# Substitutions in an antibody against a chromosome partitioning protein

The target was a chromosome partitioning protein from Bacteroidota: MSKIITIAHQKGGVGKSTLALNLSYRFSHDVKIALTDVDPQGTIMNLKGLVEDFDIINFDNVKKLKKSEYDVVFIDSPPYIIETIQPIFEESDFVLVPTKVGVPDIMAISTTIDLIKKAQKKNKNLKAAIVLNMLKPNVKIKEQAIEQLKKYDLPILSSIHDRISYGSSFLNGGVISSNDKQAKDEIEKLSNEILNLL

The starting antibody Fv, numbered sequentially along each chain (H: heavy, L: light, with target residues unprefixed): VH: QVQLQESGPGLVKPSQTLSLTCTVSAYSIDSRYSWNWIRQHPGKGLEWIGYINNTRRTKYNPSLKSRVTISRDTSKNQFSLKLSSVTAADTAVYYCARKEPYLELDSWGQGTTLTVSS VL: DIQMTQSPSSLSASVGDRVTITCRASQNIQNRLAWYQQKPGKVPKPLIYSASNLQSGVPSRFSGSGSGTDFTLTISSLQPEDVATYFCHQNFLPPYTFGAGTKLELK

The two are predicted to dock like this:
Amino acid sequence: MSKIITIAHQKGGVGKSTLALNLSYRFSHDVKIALTDVDPQGTIMNLKGLVEDFDIINFDNVKKLKKSEYDVVFIDSPPYIIETIQPIFEESDFVLVPTKVGVPDIMAISTTIDLIKKAQKKNKNLKAAIVLNMLKPNVKIKEQAIEQLKKYDLPILSSIHDRISYGSSFLNGGVISSNDKQAKDEIEKLSNEILNLL
Amino acid sequence: QVQLQESGPGLVKPSQTLSLTCTVSAYSIDSRYSWNWIRQHPGKGLEWIGYINNTRRTKYNPSLKSRVTISRDTSKNQFSLKLSSVTAADTAVYYCARKEPYLELDSWGQGTTLTVSS
Amino acid sequence: DIQMTQSPSSLSASVGDRVTITCRASQNIQNRLAWYQQKPGKVPKPLIYSASNLQSGVPSRFSGSGSGTDFTLTISSLQPEDVATYFCHQNFLPPYTFGAGTKLELK
């Protein structure tokens, strides 16, 4: 049975799917990976065929993905497709919730977290965590965001900073294969934290 | 200094299955490369057949799709090509080659000639 | 499939000549183009990767240029040992296709 890791991100502009891509690149070093986007018009789907490290596949049915040939399947999904996302969470092994540090961004994840907690009642093995994404250098703002997120009673994993390399490495193996040591360390650490919680 | 060496039959009859093996030395096939098969028809150009990588992920040329299987044996540091239902059109020199993702085929075997003849 | 159109199919040149071989992709392949040299009876040898980067050990008289759809291999001063067939190869989108080759001969 394939492990399902769902990335429940807020819908947004170009580059919003960089976390899913870079985690997929890192995992693909060790195991057979597929990545899919619930939105068939999503940015990830435009990369189909162009990525050599893993497969980008059409999203169909999460139960079929669990029976696939892959060791891990990453699902990139916006949280606002409520009736569609709940069955995905119920079949996931892990849900990662990226958020920016702004108050509107943090407030917007409450619905997604409620859906995760609902899915955990049916799927007792479902793990979940929050990650601060696209973080600019500011220790004070980061600490304030972490304090606001404590109420959700989910682990808060190592942060991902806003770096040019996350966007520029899309077709060259992701940041894990780049010359940006800080981005490599961030993805490596985050990947290990996800593996430890599975 | 990776070295690749093809081995297999020189002659195969039509409708049979071709089986070739590439032995890799001085480098592990578990490393992060793709392990490719390429063929060159007599007096003609090169054709990419497909690859297998370190996680057993495969890609095949759609022109050969249902007839091709590429596999690996890590204990022997080898990868193999099977091509079913061969015809005279499959007569070629077959090469194995290593490729870094997103880059060129950087190391080639010597090639082995396959003739399909009655 | 991405078609790679290579021209000319053959050419003759004298020692010391500047030689230019072109390759056109049927769609934008960015810089995902390599050049290979195949001497008679020998295996293909990589010369250029990522359109313009010279492989280690390749003489500096070889250079590559271009991006997108139009690519060029240049030999600045032809030497006798450069008699070979030259292939371009795209590694952008599978199937990873080759040009038909350019056979280079001495006059």
């Amino acid at each position: 049975m394939s492990k399902i890791i769902t990335i429940a991100h807020q819908k947004g502009g170009v580059g919003k799917s960089t976390l899913a891509l870079n985690l997929s690149y890192r995992f693909s070093h060790d195991v057979k990976i597929a990545l899919t986007d619930v939105d068939p018009q999503g940015t990830i789907m435009n990369l189909k065929g162009l990525v050599e490290d893993f497969d980008i596949i059409n999203f169909d049915n999460v139960k079929k993905l669990k029976k696939s040939e892959y060791d891990v399947v990453f699902i990139d999904s916006p949280p606002y497709i409520i009736e569609t996302i709940q069955p995905i969470f119920e079949e996931s092994d892990f849900v990662l919730v990226p958020t920016k540090v702004g108050v509107p961004d943090i407030m917007a994840i409450s619905t997604t977290i409620d859906l995760i907690k609902k899915a955990q009642k049916k799927n007792k093995n479902l793990k979940a965590a929050i990650v601060l994404n696209m973080l600019k250098p500011n220790v004070k703002i980061k600490e304030q965001a972490i304090e606001q997120l404590k109420k959700y009673d989910l682990p808060i994993l190592s942060s991902i900073h806003d770096r040019i390399s996350y966007g520029s490495s899309f077709l060259n193996g992701g940041v894990i294969s780049s010359n940006d040591k800080q981005a490599k360390d961030e993805i490596e650490k985050l990947s290990n934290e996800i593996l430890n919680l599975l | 200094q990776v070295q690749l060496q093809e081995s297999g039959p020189g002659l195969v009859k039509p409708s049979q299955t071709l089986s070739l093996t590439c032995t890799v030395s001085a480098y592990s096939i578990d490393s992060r490369y793709s392990w490719n098969w390429i063929r060159q028809h007599p007096g003609k150009g090169l054709e990419w057949i497909g690859y297998i990588n370190n996680t057993r992920r495969t890609k095949y040329n759609p022109s050969l799709k249902s007839r091709v299987t590429i596999s690996r044996d890590t204990s022997k540091n080898q990868f193999s090509l099977k091509l079913s239902s061969v015809t005279a059109a499959d007569t070629a020199v077959y090469y194995c080659a290593r490729k870094e993702p997103y880059l060129e085929l950087d190391s080639w075997g010597q090639g082995t000639t396959l003739t399909v003849s009655s | 499939d991405i078609q790679m159109t290579q021209s000319p199919s053959s050419l003759s040149a004298s020692v010391g000549d500047r030689v230019t071989i072109t390759c056109r992709a049927s769609q934008n392949i960015q810089n995902r183009l390599a050049w290979y040299q195949q001497k008679p009876g020998k295996v293909p040898k990589p010369l250029i990767y990522s359109a313009s980067n010279l492989q280690s050990g390749v003489p500096s008289r070889f250079s590559g240029s271009g991006s997108g759809t139009d690519f060029t291999l240049t030999i600045s001063s032809l030497q006798p040992e450069d008699v070979a067939t030259y292939f371009c190869h795209q590694n952008f989108l599978p199937p990873y296709t080759f040009g038909a080759g350019t056979k280079l001969e001495l006059k």

All structures here were computer-generated, and binding effects were predicted from those models rather than measured.

## H:T55Y and H:P101S

H:T55 in CDR-H2 rested against the target's V31 and K32, and H:P101 in CDR-H3 against E52. On the matter of H:T55Y with H:P101S, predicted binding suffered badly. The design could not be placed reliably on the target. Tyrosine may have been too bulky, or serine may have loosened the loop, but the effects could not be separated.

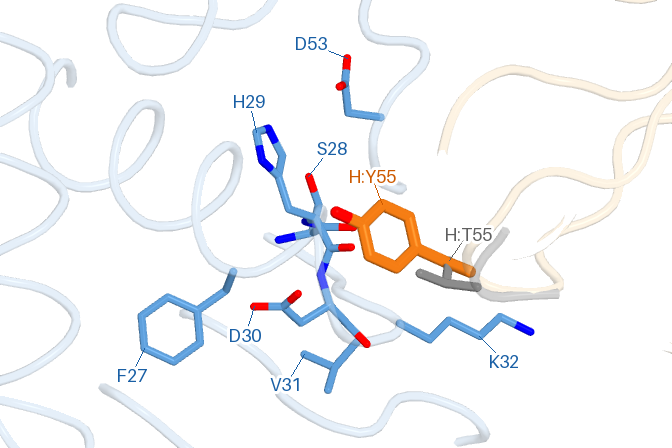
H:T55Y, overlaid on the starting pose near H29, V31 and K32, with the old side chain gray, the new one orange and target residues blue. In every panel, a dashed line is a polar contact in that particular model; the discussion ignores those that don't recur across predictions.

## H:Y102H

H:Y102 in CDR-H3 bridged two target loops, lying against E52, D53 and L171 through G173, and hydrogen bonding to D53 and the E52 backbone. What H:Y102H did, basically, was reduce predicted binding.

Histidine kept the bond to D53 and added one to the L171 backbone, but lost the E52 backbone bond and the close fit with D53 and G173. The smaller ring probably filled the space less well.

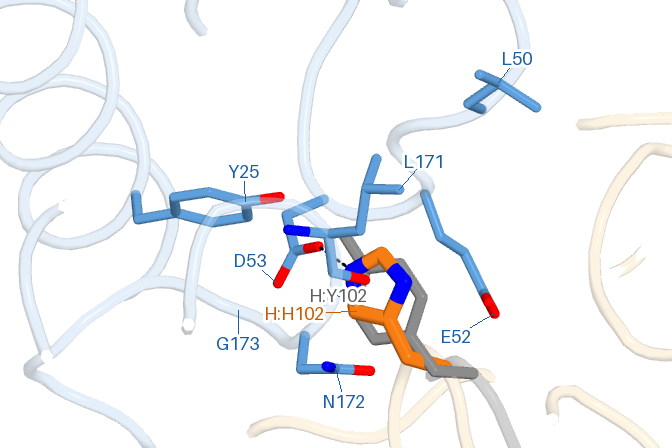
H:Y102H near the target's E52, D53, L171 and N172.

## H:R57T and H:Y102H

This design paired the same histidine with a change at H:R57 in CDR-H2, which formed a salt bridge with D55 and hydrogen bonds to the backbone of E52 and F54. Together, H:R57T and H:Y102H were expected to lower affinity for the target.

Threonine only hydrogen bonded to D55, and the antibody shifted, gaining a salt bridge from H:D30 to K32 but losing the one from H:R32 to D53. Histidine alone had already been unfavorable, so threonine's role was unclear.

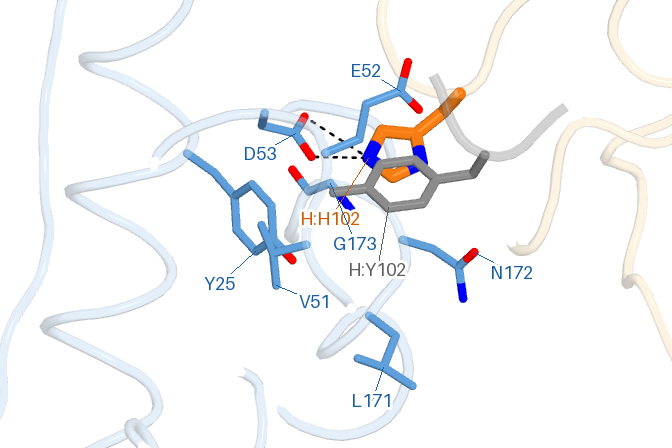
H:Y102H in the double substitution, near the target's D53, N172 and G173.

## H:N53H and L:F92H

H:N53 in CDR-H2 only grazed D53, while L:F92 in CDR-L3 leaned on L50. In the model, H:N53H with L:F92H appeared to impair binding severely, and no dependable pose emerged. A polar ring may have been a poor partner for leucine, though the heavy-chain change could equally have been responsible.

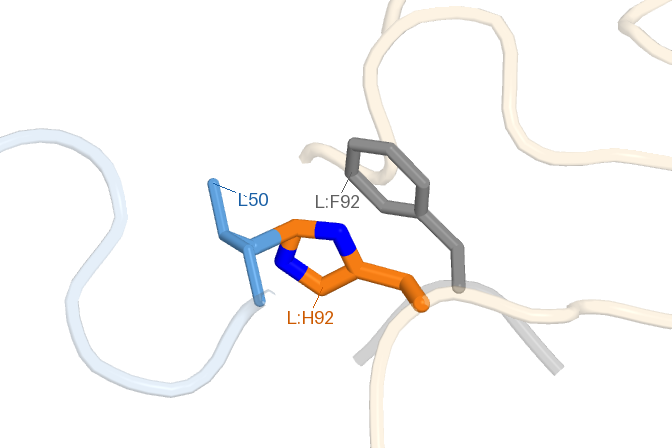
L:F92H beside the target's L50.

## L:R32K and L:Y96W

L:R32 in CDR-L1 hydrogen bonded to N172 and the L171 backbone, and L:Y96 in CDR-L3 just brushed E52. With L:R32K and L:Y96W, predicted binding improved, and this design became the running best.

Lysine preserved the arginine's hydrogen bonds, while tryptophan settled against E52. The larger ring plausibly closed a gap, although this design alone could not assign the credit.

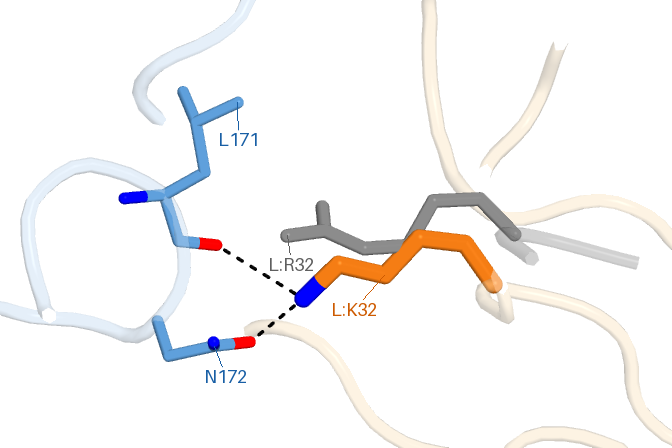
L:R32K beside the target's L171 and N172.

## H:R57I

In the new running best, H:R57 still paired with D55 and bonded to the backbone of E52 and F54. What H:R57I did was boost predicted binding, and it was carried forward.

Isoleucine gave up those polar links and nestled against K32 and F54. The neighboring H:R56 backbone gained a hydrogen bond to K32, while H:P101 lost contact with E52. A compact hydrophobic side chain probably suited the phenylalanine and the lysine's hydrocarbon stem better than a flexible, charged one.

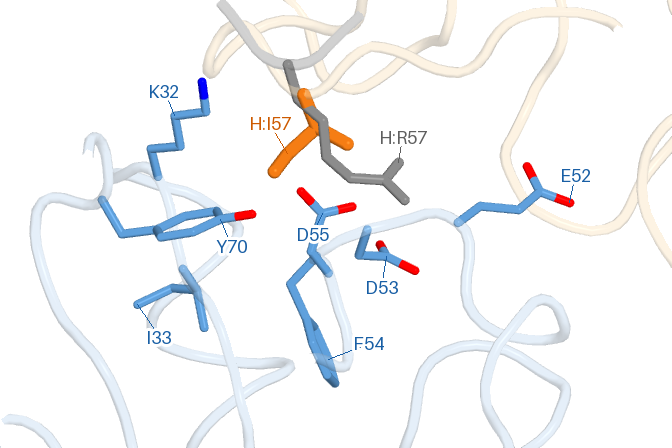
H:R57I near the target's K32, F54 and D55.

## H:T55Y and L:W96Y

H:T55 now sat against D30 and V31, at the end of a target helix, and L:W96 against E52. Combining H:T55Y with the reversion L:W96Y was expected to lower affinity sharply, and the model found no convincing arrangement.

Tyrosine at L:96 had been compatible with the starting pose, whereas both designs containing H:T55Y lacked a reliable one. That suggested crowding at H:55, though the substitution was never tried alone.

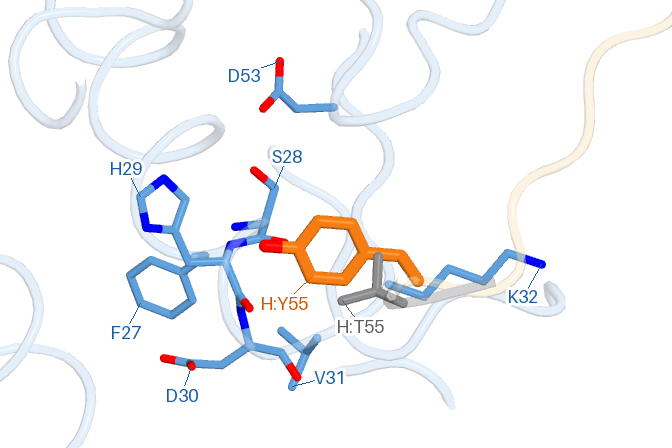
H:T55Y, overlaid on the running best's pose near the target's D30, V31 and K32.

## L:F92A and L:W96I

These CDR-L3 aromatics covered L50 and E52, respectively. Replacing them through L:F92A and L:W96I appeared to impair modelled binding greatly.

Alanine hardly reached L50, isoleucine made no lasting contact, and L:L93 came away from G49. H:K59 gained a hydrogen bond to the F54 backbone, but the lost coverage of this target loop probably mattered more.

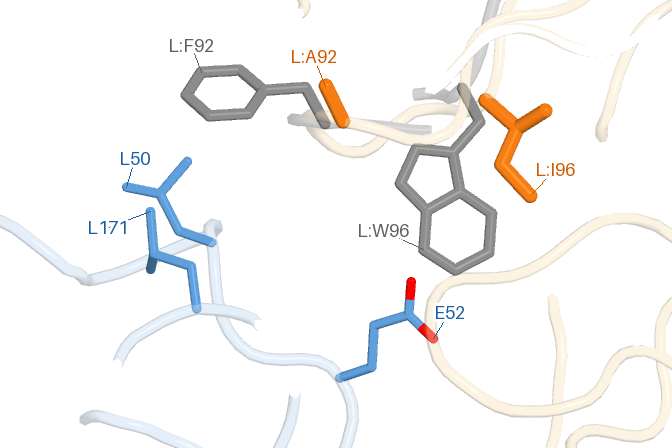
L:F92A and L:W96I near the target's L50, E52 and L171.

## L:K32R

L:K32 hydrogen bonded to N172 and the L171 backbone. On the matter of restoring arginine with L:K32R, predicted binding was essentially unaffected, and the running best kept its lysine.

Arginine made the same bonds, so either long hydrogen-bond donor seemed adequate. This pointed to L:Y96W as the likely source of the earlier paired gain.

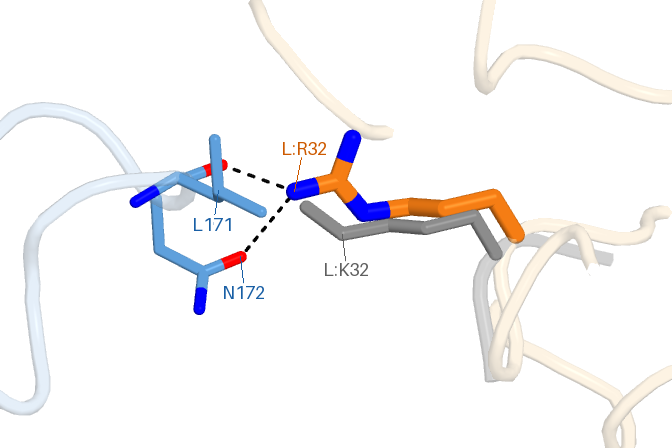
L:K32R beside the target's L171 and N172.

## H:R32T and H:Y51R

H:R32 in CDR-H1 lay against H29, hydrogen bonded to it and formed a salt bridge with D53. H:Y51 in CDR-H2 bonded to the E52 backbone. What H:R32T and H:Y51R did together was greatly reduce predicted binding.

The new arginine kept the E52 bond, but threonine merely touched H29. Bonds from H:R56 to K32 and from L:K32 to L171 also disappeared. Losing the salt bridge was a plausible cause, though neither substitution was isolated.

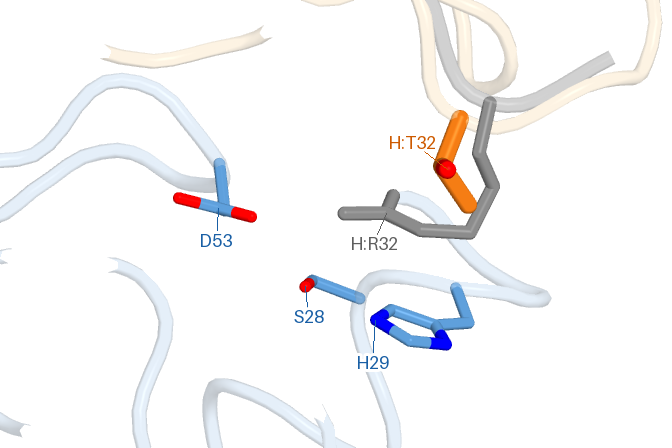
H:R32T near the target's S28, H29 and D53.

## H:Y102T

H:Y102 still spanned E52, D53 and L171 through G173, and in the running best it also hydrogen bonded to Y25. H:Y102T was expected to lower affinity substantially.

Threonine only skimmed E52, N172 and G173. L:K32 lost its hydrogen bonds and H:R56 its backbone bond, with new contacts from H:Y51 and L:Q30 offering little apparent compensation. As with histidine, but more severely, a smaller side chain seemed unable to bridge the loops fully.

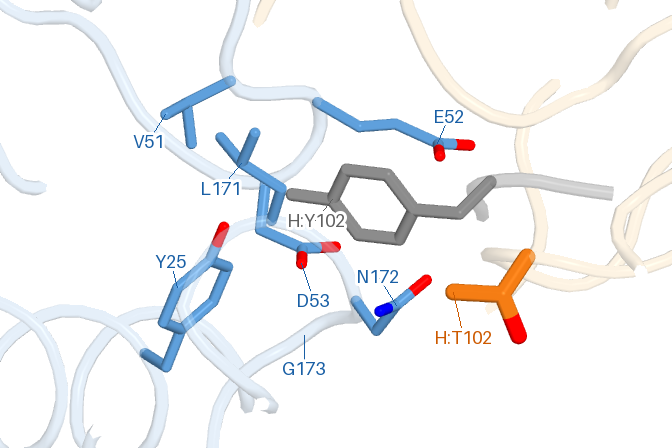
H:Y102T near the target's Y25, E52, D53 and N172.

## H:Y51N and H:Y102F

Both tyrosines hydrogen bonded to the E52 backbone, and H:Y102 also bonded to Y25 and D53. In the prediction, H:Y51N with H:Y102F appeared to impair binding heavily, leaving no trustworthy pose.

Phenylalanine retains the ring but lacks the hydroxyl, and asparagine has a much shorter reach than tyrosine. Either change could have weakened the hold on the E52 loop.

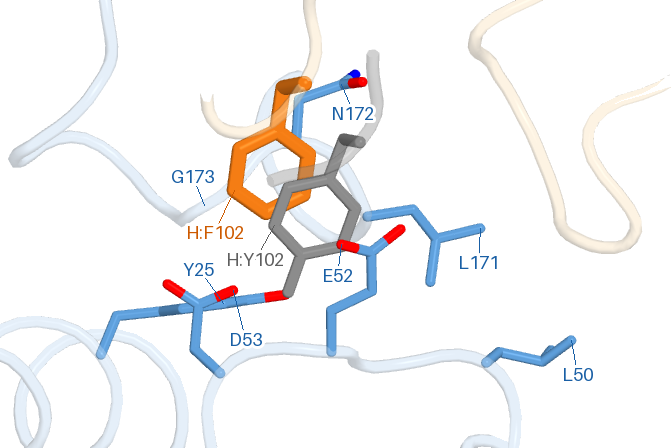
H:Y102F near the target's Y25, E52, D53 and L171.

## H:R56Y

H:R56 in CDR-H2 contacted the target only through a hydrogen bond from its own backbone to K32. With H:R56Y, predicted binding was about the same, and the running best stood. Tyrosine kept that bond, which probably depended little on the side chain.

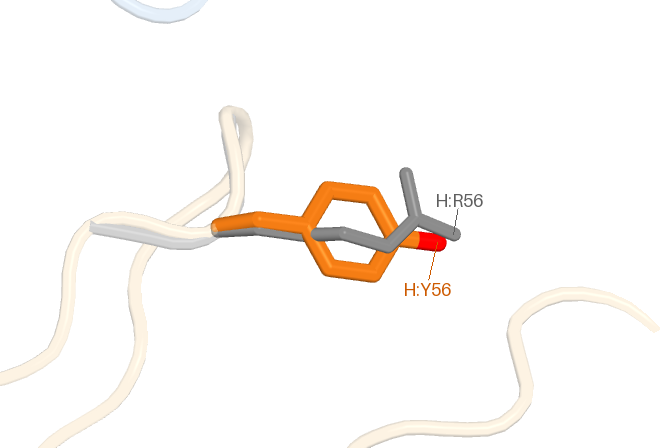
H:R56Y, with no target residue close enough to be drawn.

## H:K59P

H:K59 in CDR-H2 made only glancing contact with V51, E52, F54 and D55. What H:K59P did was cut predicted binding drastically, with no credible pose remaining.

Those light contacts did not explain so large a loss. Proline restricts the backbone and removes its hydrogen-bond donor, so it may have distorted CDR-H2.

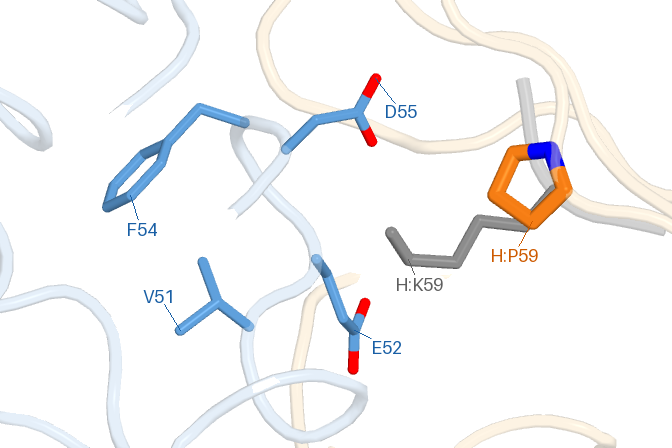
H:K59P, overlaid on the running best's pose near the target's E52, F54 and D55.

## H:R56Y and L:P94L

H:R56 offered its backbone bond to K32, and L:P94 in CDR-L3 scarcely met G49. Together, H:R56Y and L:P94L were expected to raise affinity, and this design became the running best.

H:Y56 kept the backbone bond. L:L94 lay against G49 and formed a backbone-to-backbone hydrogen bond with it, while H:K59 gained a bond to the F54 backbone. Since H:R56Y alone had been neutral, L:P94L probably supplied the gain, perhaps by providing the backbone NH that proline lacks.

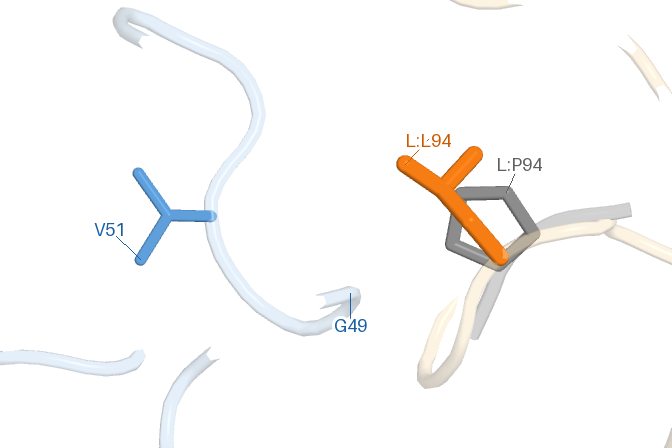
L:P94L beside the target's G49 and V51.

## What the predictions favored

The best design overall carried H:R56Y, H:R57I, L:R32K, L:P94L and L:Y96W. It had a confidently modelled interface and was predicted to bind far better than the start: VH: QVQLQESGPGLVKPSQTLSLTCTVSAYSIDSRYSWNWIRQHPGKGLEWIGYINNTYITKYNPSLKSRVTISRDTSKNQFSLKLSSVTAADTAVYYCARKEPYLELDSWGQGTTLTVSS VL: DIQMTQSPSSLSASVGDRVTITCRASQNIQNKLAWYQQKPGKVPKPLIYSASNLQSGVPSRFSGSGSGTDFTLTISSLQPEDVATYFCHQNFLLPWTFGAGTKLELK

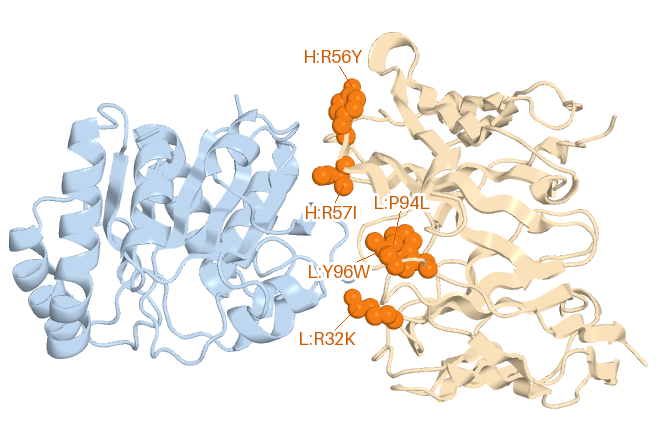
The whole final complex, with the target pale blue, the binder pale orange and side chains that differ from the start as orange spheres.

The interface centered on the target's loop from G49 to F54. The predictions favored tyrosine at H:102, with both the size and the hydrogen bonding to join that loop to L171 through G173. They also favored nonpolar coverage: isoleucine at H:57 against K32 and F54, tryptophan at L:96 against E52, and leucine at L:94, with its backbone free to bond to G49. L:F92 and L:L93 covered L50.

Around these, the best design kept positive side chains at H:32, H:99 and H:59, paired with D53, E52 and D55, respectively, and H:Y51 bonded to the E52 backbone. Lysine or arginine served equally at L:32, and arginine or tyrosine at H:56.

The predictions argued against a smaller residue at H:102 or proline at H:59. More tentatively, because these changes came in pairs, they discouraged a bulky ring at H:55, shortening H:R32, and shrinking the aromatics at L:92 and L:96.